The surface at issue is a patch of strands and connecting loops on a DUF4232 domain-containing protein from Actinomycetes. The binder is a nanobody. Every structure and outcome here is computed, and none comes from an experiment.

Target: MTTVSRRLGALLSAGALLAACDAPGPPPLPPTPPPTATTAACVDGVRLTAGPVDAASGLRAMGIVLENCGTRPYTLHGFPVVRVLDDQRAAVDVTVGNGSEPVSAKDSWDAPARAVTVPPGGTARARVLWRNTVTAGDPVIATYLSVAPTKGAKEQLLTPDGGLDLGTTGRLAVNAWTDAG

Starting nanobody: QVQLVESGGGLVQAGGSLRLSCAVSGRISSRSYMGWFRQAPGKEREFVAGILWNGGGTYVADSAKGRFTISRDNAKNSVYLQMDSLKPEDTALYYCAALENPSGYGILKSSRFDYWGQGTQVTVSS

Predicted starting complex, target first:
Amino acid sequence: MTTVSRRLGALLSAGALLAACDAPGPPPLPPTPPPTATTAACVDGVRLTAGPVDAASGLRAMGIVLENCGTRPYTLHGFPVVRVLDDQRAAVDVTVGNGSEPVSAKDSWDAPARAVTVPPGGTARARVLWRNTVTAGDPVIATYLSVAPTKGAKEQLLTPDGGLDLGTTGRLAVNAWTDAG
Amino acid sequence: QVQLVESGGGLVQAGGSLRLSCAVSGRISSRSYMGWFRQAPGKEREFVAGILWNGGGTYVADSAKGRFTISRDNAKNSVYLQMDSLKPEDTALYYCAALENPSGYGILKSSRFDYWGQGTQVTVSS
């Protein structure tokens, strides 16, 4: 099913190519991905948005912003519930840990789990961390994070820019929610 | 329709350096995985290095680790393979390839890649 057509559309090859005759300018890449805010839906009063992926050496971090897009206060308890999925939305075998230590040394984002009440129009934040380390075996890239704001809430899919390059680590960490002020 | 055109191959003495370029034309997903493969006569095509189009996920095969560096330039829609400390066993036809939706397992296998260039020859003389 993944056979996306390789078919060069018949033009195949053969001739196609290279004809560099006309517009040798850069190919029309899609623009940088649009701001994600325009595609995020309000689900039971919650809109989740993935921030950019920050990378340093082999460590990656991506913020998750929760906006209360409802009309009542929304209370968060502890950590987002996160699953890692491939492009077919099947689960990827990844251990998700609460707190950064399995993936990174303890850092300042690791806050104690506590209740956070987000007023209408307010926000909260958490972030996920992973490493792209390869030690043995085939590296894994995942496509989606499925995130519920709290246990039992509806999940929303986030698409980290550039995918989740998990290497062979099998691990992803998430911080507890904190209000963003 | 994605098209990949390699350049930069040639003849070089052992210990020398070459930089291969892969120009990408057509629409390519920002999530695409770009790879360099090589094939020596009589051998199977093997992965050399790869990078996510938007800059993460860099992997380099053990045979090239420490000697080859893959990079990309969004302004020029290009991917590069800088090859240093070249050895005669690096002699091969080098292919640029793209995997449009790199998710799951086995992403370094040539059978997973959707688009291929025609290759550029690298010959390292001793």

Numbering runs sequentially along each chain, with no antibody scheme. All mutations are in the binder. Each variant is made from, and compared with, the template, the best design so far. The first template is the starting nanobody, which has no reliable predicted pose.

## Variant 1

Problem: With no contacts to go by, how do p.Gly57Asn in CDR2 and p.Pro102Asn in CDR3 fare?

Solution: The variant ranks worse and is dropped. Its placement stays uncertain, so contacts offer no explanation.

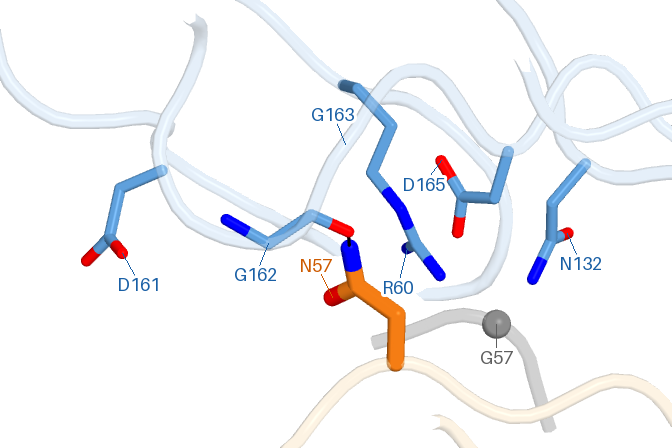
The p.Gly57Asn site with target Arg60, Asp161 and Asp165 (old side chain gray, new orange, target residues blue). In every panel, a dashed line is a polar contact in that particular model; only those that persist from model to model count as bonds in the text.

## Variant 2

Problem: What follows from p.Trp53Phe in CDR2 with p.Tyr105Trp and p.Ile107Thr in CDR3, none of which has a known partner yet?

Solution: This set also ranks worse. Resizing two aromatics and making position 107 polar yields no dependable pose.

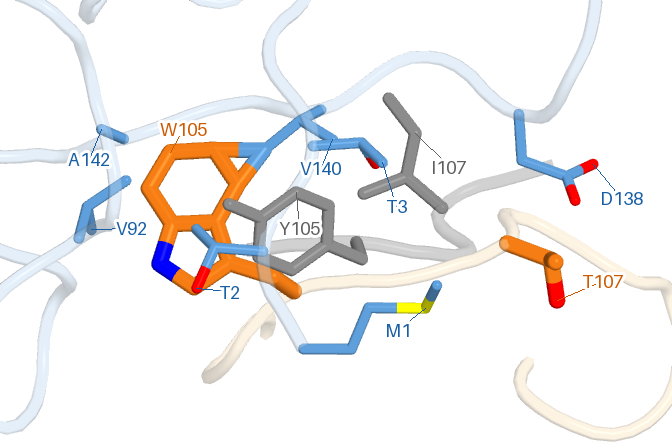
The p.Tyr105Trp and p.Ile107Thr sites with target Val92, Asp138 and Val140.

## Variant 3

Problem: On the same unplaced template, p.Tyr105Val and p.Leu108Phe remove one CDR3 ring and add another. Does that help?

Solution: No, it ranks worse, still without a trustworthy pose. The starting nanobody remains the template.

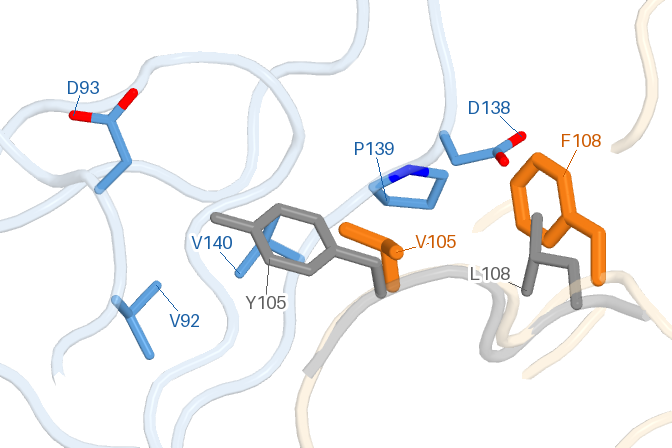
The p.Tyr105Val and p.Leu108Phe sites with target Val92, Pro139 and Val140.

## Variant 4

Problem: CDR2 has no established contacts. What happens when p.Leu52Asn and p.Gly56Arg give it polar side chains?

Solution: The variant ranks better and becomes the template, now with a confident pose. Asn52 packs against target Gly162 and hydrogen-bonds to its backbone. Arg56 bonds to the backbone of target Val53 and forms a salt bridge with Asp161. These directional contacts probably anchor the loop, though neither mutation is tested alone.

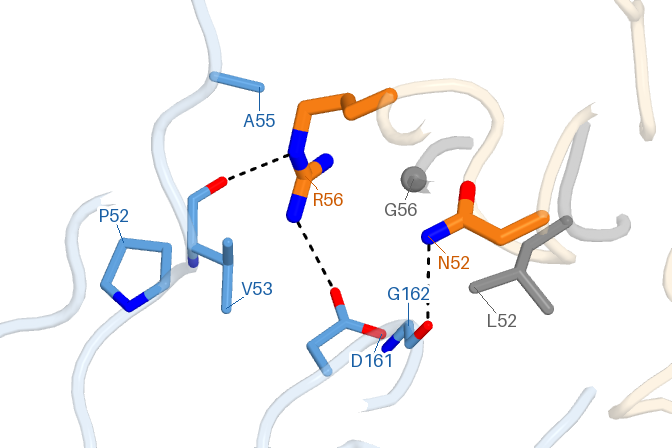
The p.Gly56Arg and p.Leu52Asn sites in superimposed designs, with target Val53, Asp161 and Gly162.

## Variant 5

Problem: In CDR1, Gly26 and Ile28 make no lasting contact. In CDR3, Ser103 hydrogen-bonds to target Thr143 and the Asp87 backbone. How do p.Gly26Ala, p.Ile28Pro and p.Ser103Glu fare?

Solution: They rank far worse, and the pose becomes unreliable. Glutamate may be too long and too negative beside target Asp87, but the CDR1 mutations could also distort their loop.

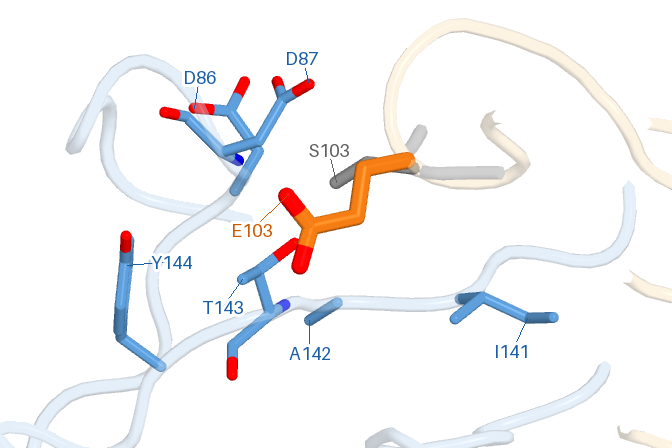
The p.Ser103Glu site in superimposed designs, with target Asp86, Asp87 and Thr143.

## Variant 6

Problem: Gly26 lies off the interface, while Tyr59 in CDR2 rests on target Val134. What do p.Gly26Asp and p.Tyr59Gln do?

Solution: The pair ranks worse and is discarded. Asp26 finds no steady partner, and Gln59 meets target Asp165 and the Gly167 backbone. The binder shifts, losing CDR3 contacts with target Ile141 and Asp87. The tyrosine ring may help hold the original orientation.

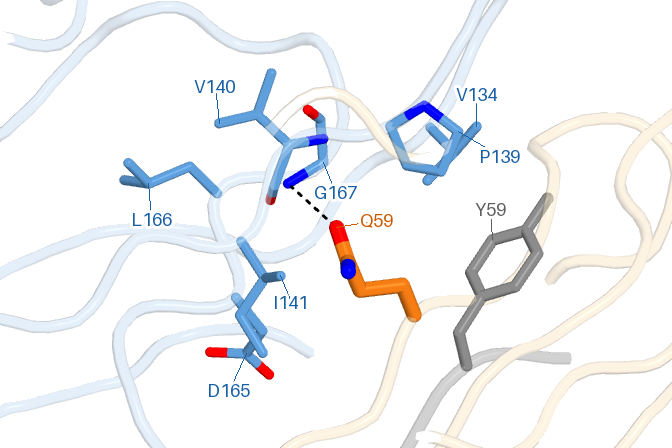
The p.Tyr59Gln site with target Val134, Asp165 and Gly167.

## Variant 7

Problem: Gly104 in CDR3 makes a backbone-to-backbone hydrogen bond with target Ile141. What does the added methyl of p.Gly104Ala do?

Solution: It ranks better and is carried forward. Ala104 keeps that bond, adds one from its backbone to target Asp86, and touches Val92. The methyl plausibly fills a small hydrophobic space, although the pose shifts and other contacts change too.

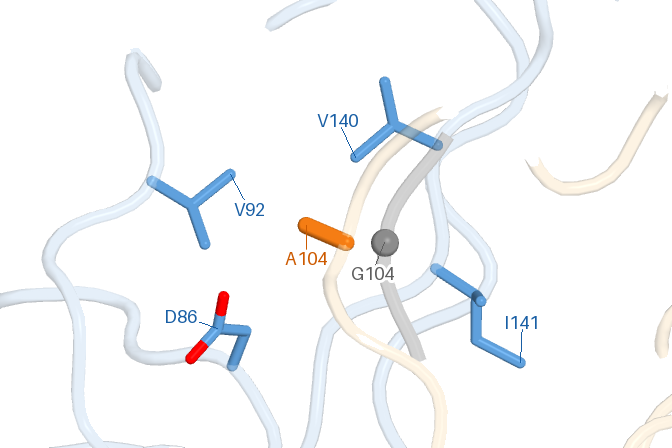
The p.Gly104Ala site with target Asp86, Val92 and Ile141.

## Variant 8

Problem: Ala104 contacts target Asp86, Val92 and Ile141, while Ile107 lies against Pro139 and Ile141. How does the reversion p.Ala104Gly fare with p.Ile107Phe?

Solution: Together they rank better and form the new template. In a shifted pose, Gly104 keeps only the Ile141 bond, while Phe107 covers target Pro139, Val140 and Ile141. This design differs from variant 4 only at position 107, so phenylalanine earns the credit, probably by burying more hydrophobic surface.

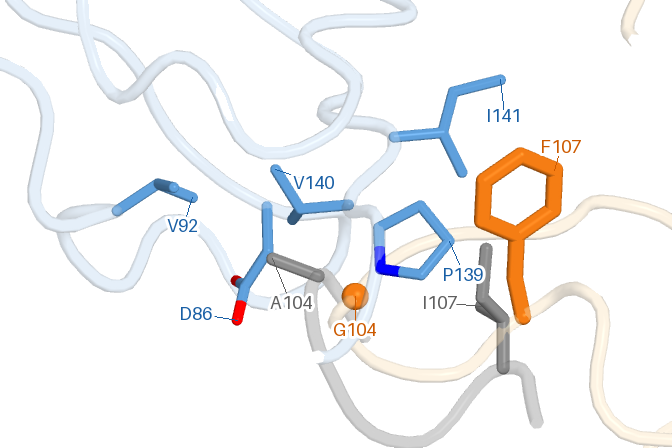
The p.Ala104Gly and p.Ile107Phe sites with target Val92, Pro139, Val140 and Ile141.

## Variant 9

Problem: Pro102 touches target Ile141, and Phe107 spans Pro139 to Ile141. What comes of p.Pro102Ser with p.Phe107Val?

Solution: The result ranks far worse, with no credible pose. Both mutations reduce hydrophobic cover around target Ile141, a likely shared cause.

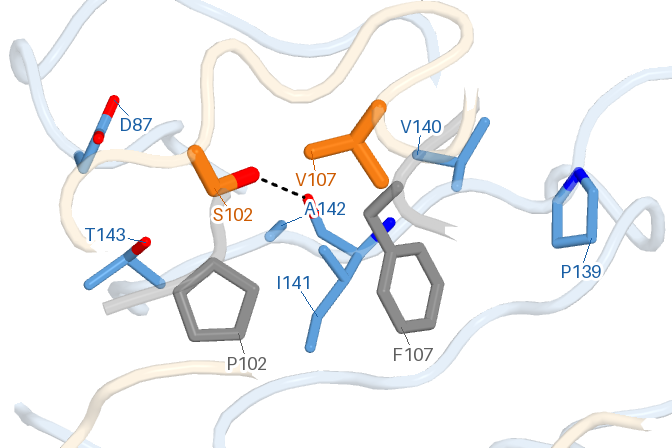
The p.Phe107Val and p.Pro102Ser sites with target Pro139, Val140 and Ile141.

## Variant 10

Problem: Gly104 bonds to the target Ile141 backbone, and Tyr105 leans on Val92 and Val140. How do p.Gly104Val and p.Tyr105Val compare?

Solution: They rank far worse, and the binder cannot be placed reliably. Branched valine may crowd a site that accepted alanine, and at 105 it lacks the ring's reach.

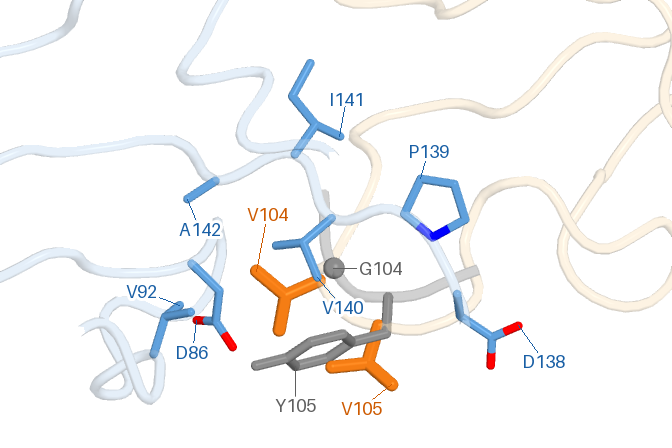
The p.Tyr105Val and p.Gly104Val sites with target Val92, Val140 and Ile141.

## Variant 11

Problem: Pro102 sits against target Ile141. What does p.Pro102Val do alone?

Solution: It ranks far worse, so the template stands. Val102 still touches Ile141, but the pose moves and binder Trp53 loses target Ile141, Gly162 and Gly163. In this background, proline may maintain a loop shape on which other contacts depend.

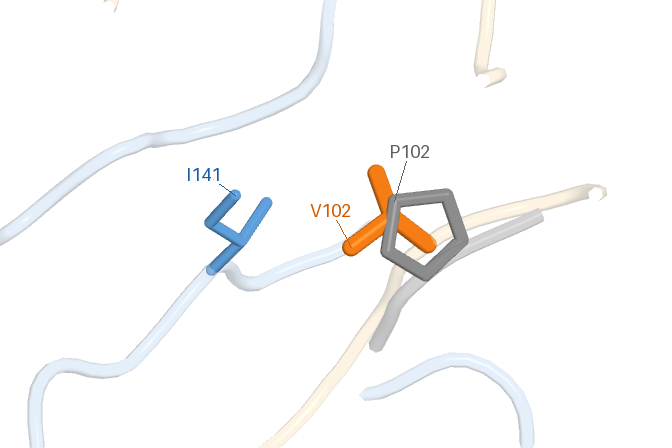
The p.Pro102Val site with target Ile141.

## Variant 12

Problem: Tyr59 now lies against target Asn132, Val134, Asp165 and Gly167, and Gly104 retains its Ile141 bond. How do p.Tyr59Val and p.Gly104Asp fare?

Solution: This pair ranks far worse and leaves no convincing pose. Valine probably cannot cover the tyrosine's footprint, and aspartate would bring negative charge near target Asp86. Either could be responsible.

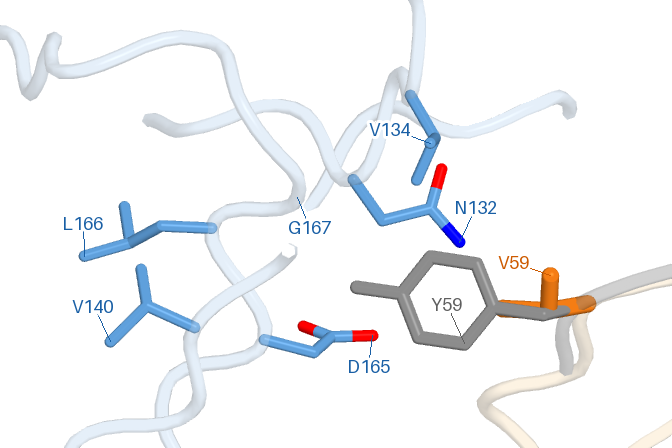
The p.Tyr59Val site in superimposed designs, with target Asn132, Val134, Asp165 and Gly167.

## Variant 13

Problem: Arg56 engages target Asp161 and the Val53 backbone, while Tyr105 contacts Val92 and Val140. What is the effect of p.Arg56Leu with p.Tyr105Glu?

Solution: The variant ranks worse. Leu56 only grazes target Val53, Ala55 and Arg60, and Glu105 sits by the like-charged Asp138. Lost polar bonds and added repulsion probably both count.

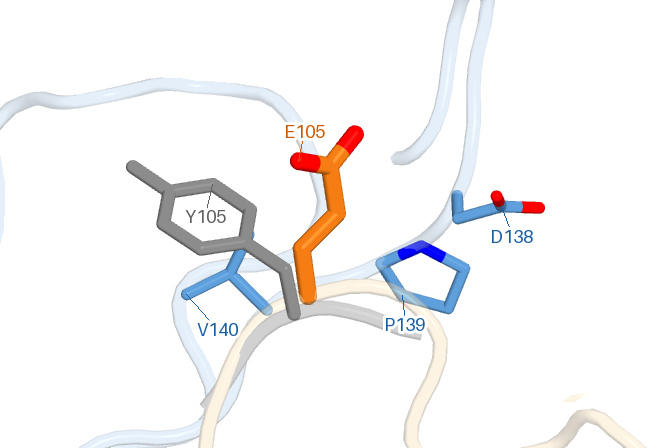
The p.Tyr105Glu site in superimposed designs, with target Asp138, Pro139 and Val140.

## Variant 14

Problem: Asn54 in CDR2 hydrogen-bonds to target Asp161, and Lys109 in CDR3 forms a salt bridge with Asp138. Where do p.Asn54Gly and p.Lys109Arg lead?

Solution: They rank far worse and are dropped. Arg109 preserves the bridge, but Gly54 has no steady contact, and as the pose shifts Arg56 loses its bond to target Val53. A loosened CDR2 is the likelier cause, though it is not isolated.

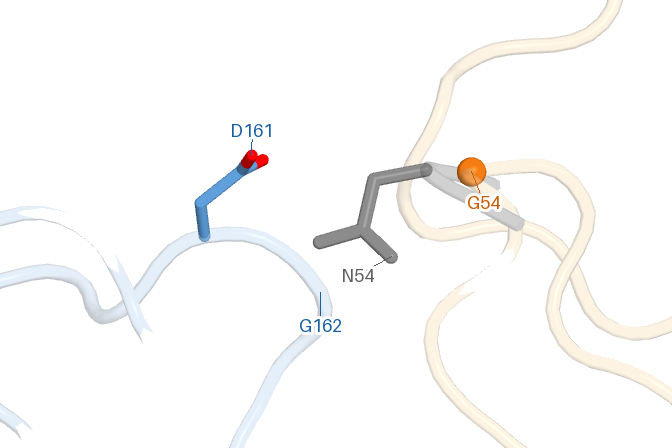
The p.Asn54Gly site with target Asp161 and Gly162.

## Variant 15

Problem: Tyr33 in CDR1 has no lasting contact, Gly57 brushes target Arg60 and Asp165, and Pro102 touches Ile141. How do p.Tyr33Phe, p.Gly57Ala and p.Pro102Val fare together?

Solution: The trio ranks better and becomes the template. Phe33 and Val102 both meet target Ile141, and Ala57 rests on Asp165. In the shifted pose, Arg56 settles against target Val53, Ala55 and Arg60, while Asn54 gives up its Asp161 bond. Since Val102 alone ranked far worse, one or both companions evidently change the balance, perhaps through closer packing.

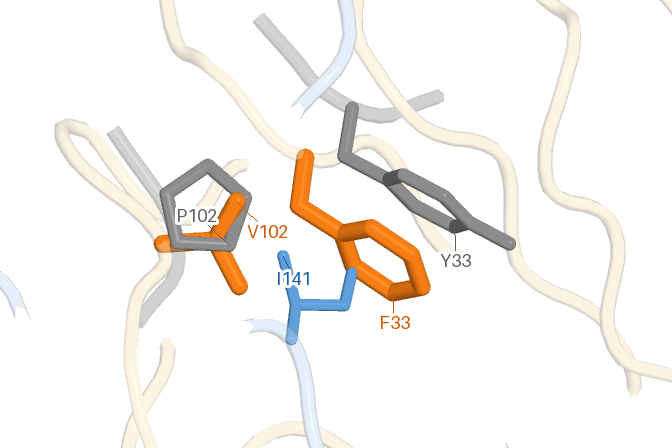
The p.Pro102Val and p.Tyr33Phe sites with target Ile141.

## Variant 16

Problem: Phe33 packs against target Ile141. What happens with p.Phe33Leu?

Solution: Leucine ranks worse. It makes no steady contact, and Asn52 loses its bond to target Gly162. The smaller side chain seems unable to reach Ile141.

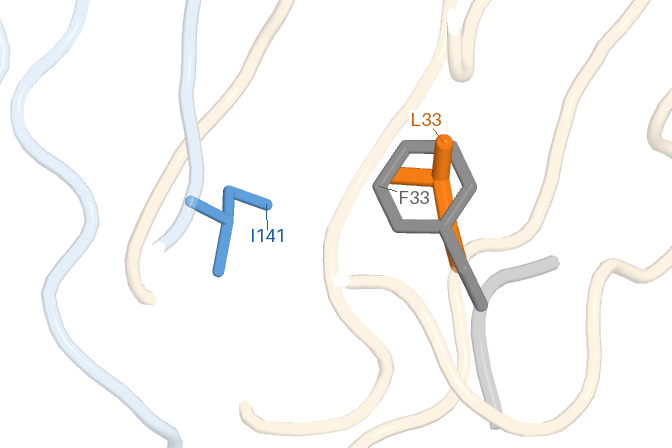
The p.Phe33Leu site with target Ile141.

## What the target favors

The best design is variant 15, which ranks far better than the start and has a confident predicted interface. It carries p.Tyr33Phe, p.Leu52Asn, p.Gly56Arg, p.Gly57Ala, p.Pro102Val and p.Ile107Phe.

Final nanobody: QVQLVESGGGLVQAGGSLRLSCAVSGRISSRSFMGWFRQAPGKEREFVAGINWNGRATYVADSAKGRFTISRDNAKNSVYLQMDSLKPEDTALYYCAALENVSGYGFLKSSRFDYWGQGTQVTVSS

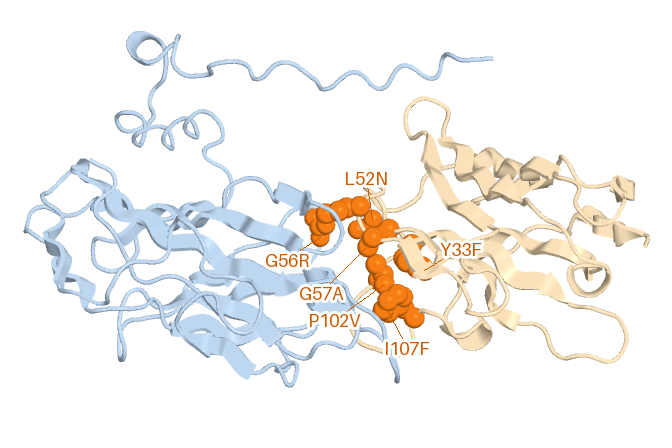
The final complex, with the target pale blue, the binder pale orange and side chains that differ from the start as orange spheres.

The predictions favor hydrophobic cover over target Pro139, Val140 and Ile141. Phenylalanine at binder position 107 has the clearest support, and at 33 it outranks leucine. Tyr59, Val102, Tyr105 and Leu108 complete the cover, though Val102 is favored only in the company of Phe33 and Ala57. Binder position 104 suits a small residue, glycine or alanine, whose backbone pairs with target Ile141, while Ser103 bonds to target Asp87 and Thr143.

In CDR2, the models favor the polar pair Asn52 and Arg56, which finally bond to the backbones of target Gly162 and Asp161. Binder Trp53 lies over target Gly162 and Gly163, and Ala57 against Asp165.

The predictions argue against acidic residues at binder positions 103 to 105, near the target's aspartates, and against shrinking the aromatics at 33, 59, 105 and 107 or removing the Asn54 side chain. Most of these cautions come from combined mutations, so the blame on any single position remains an inference.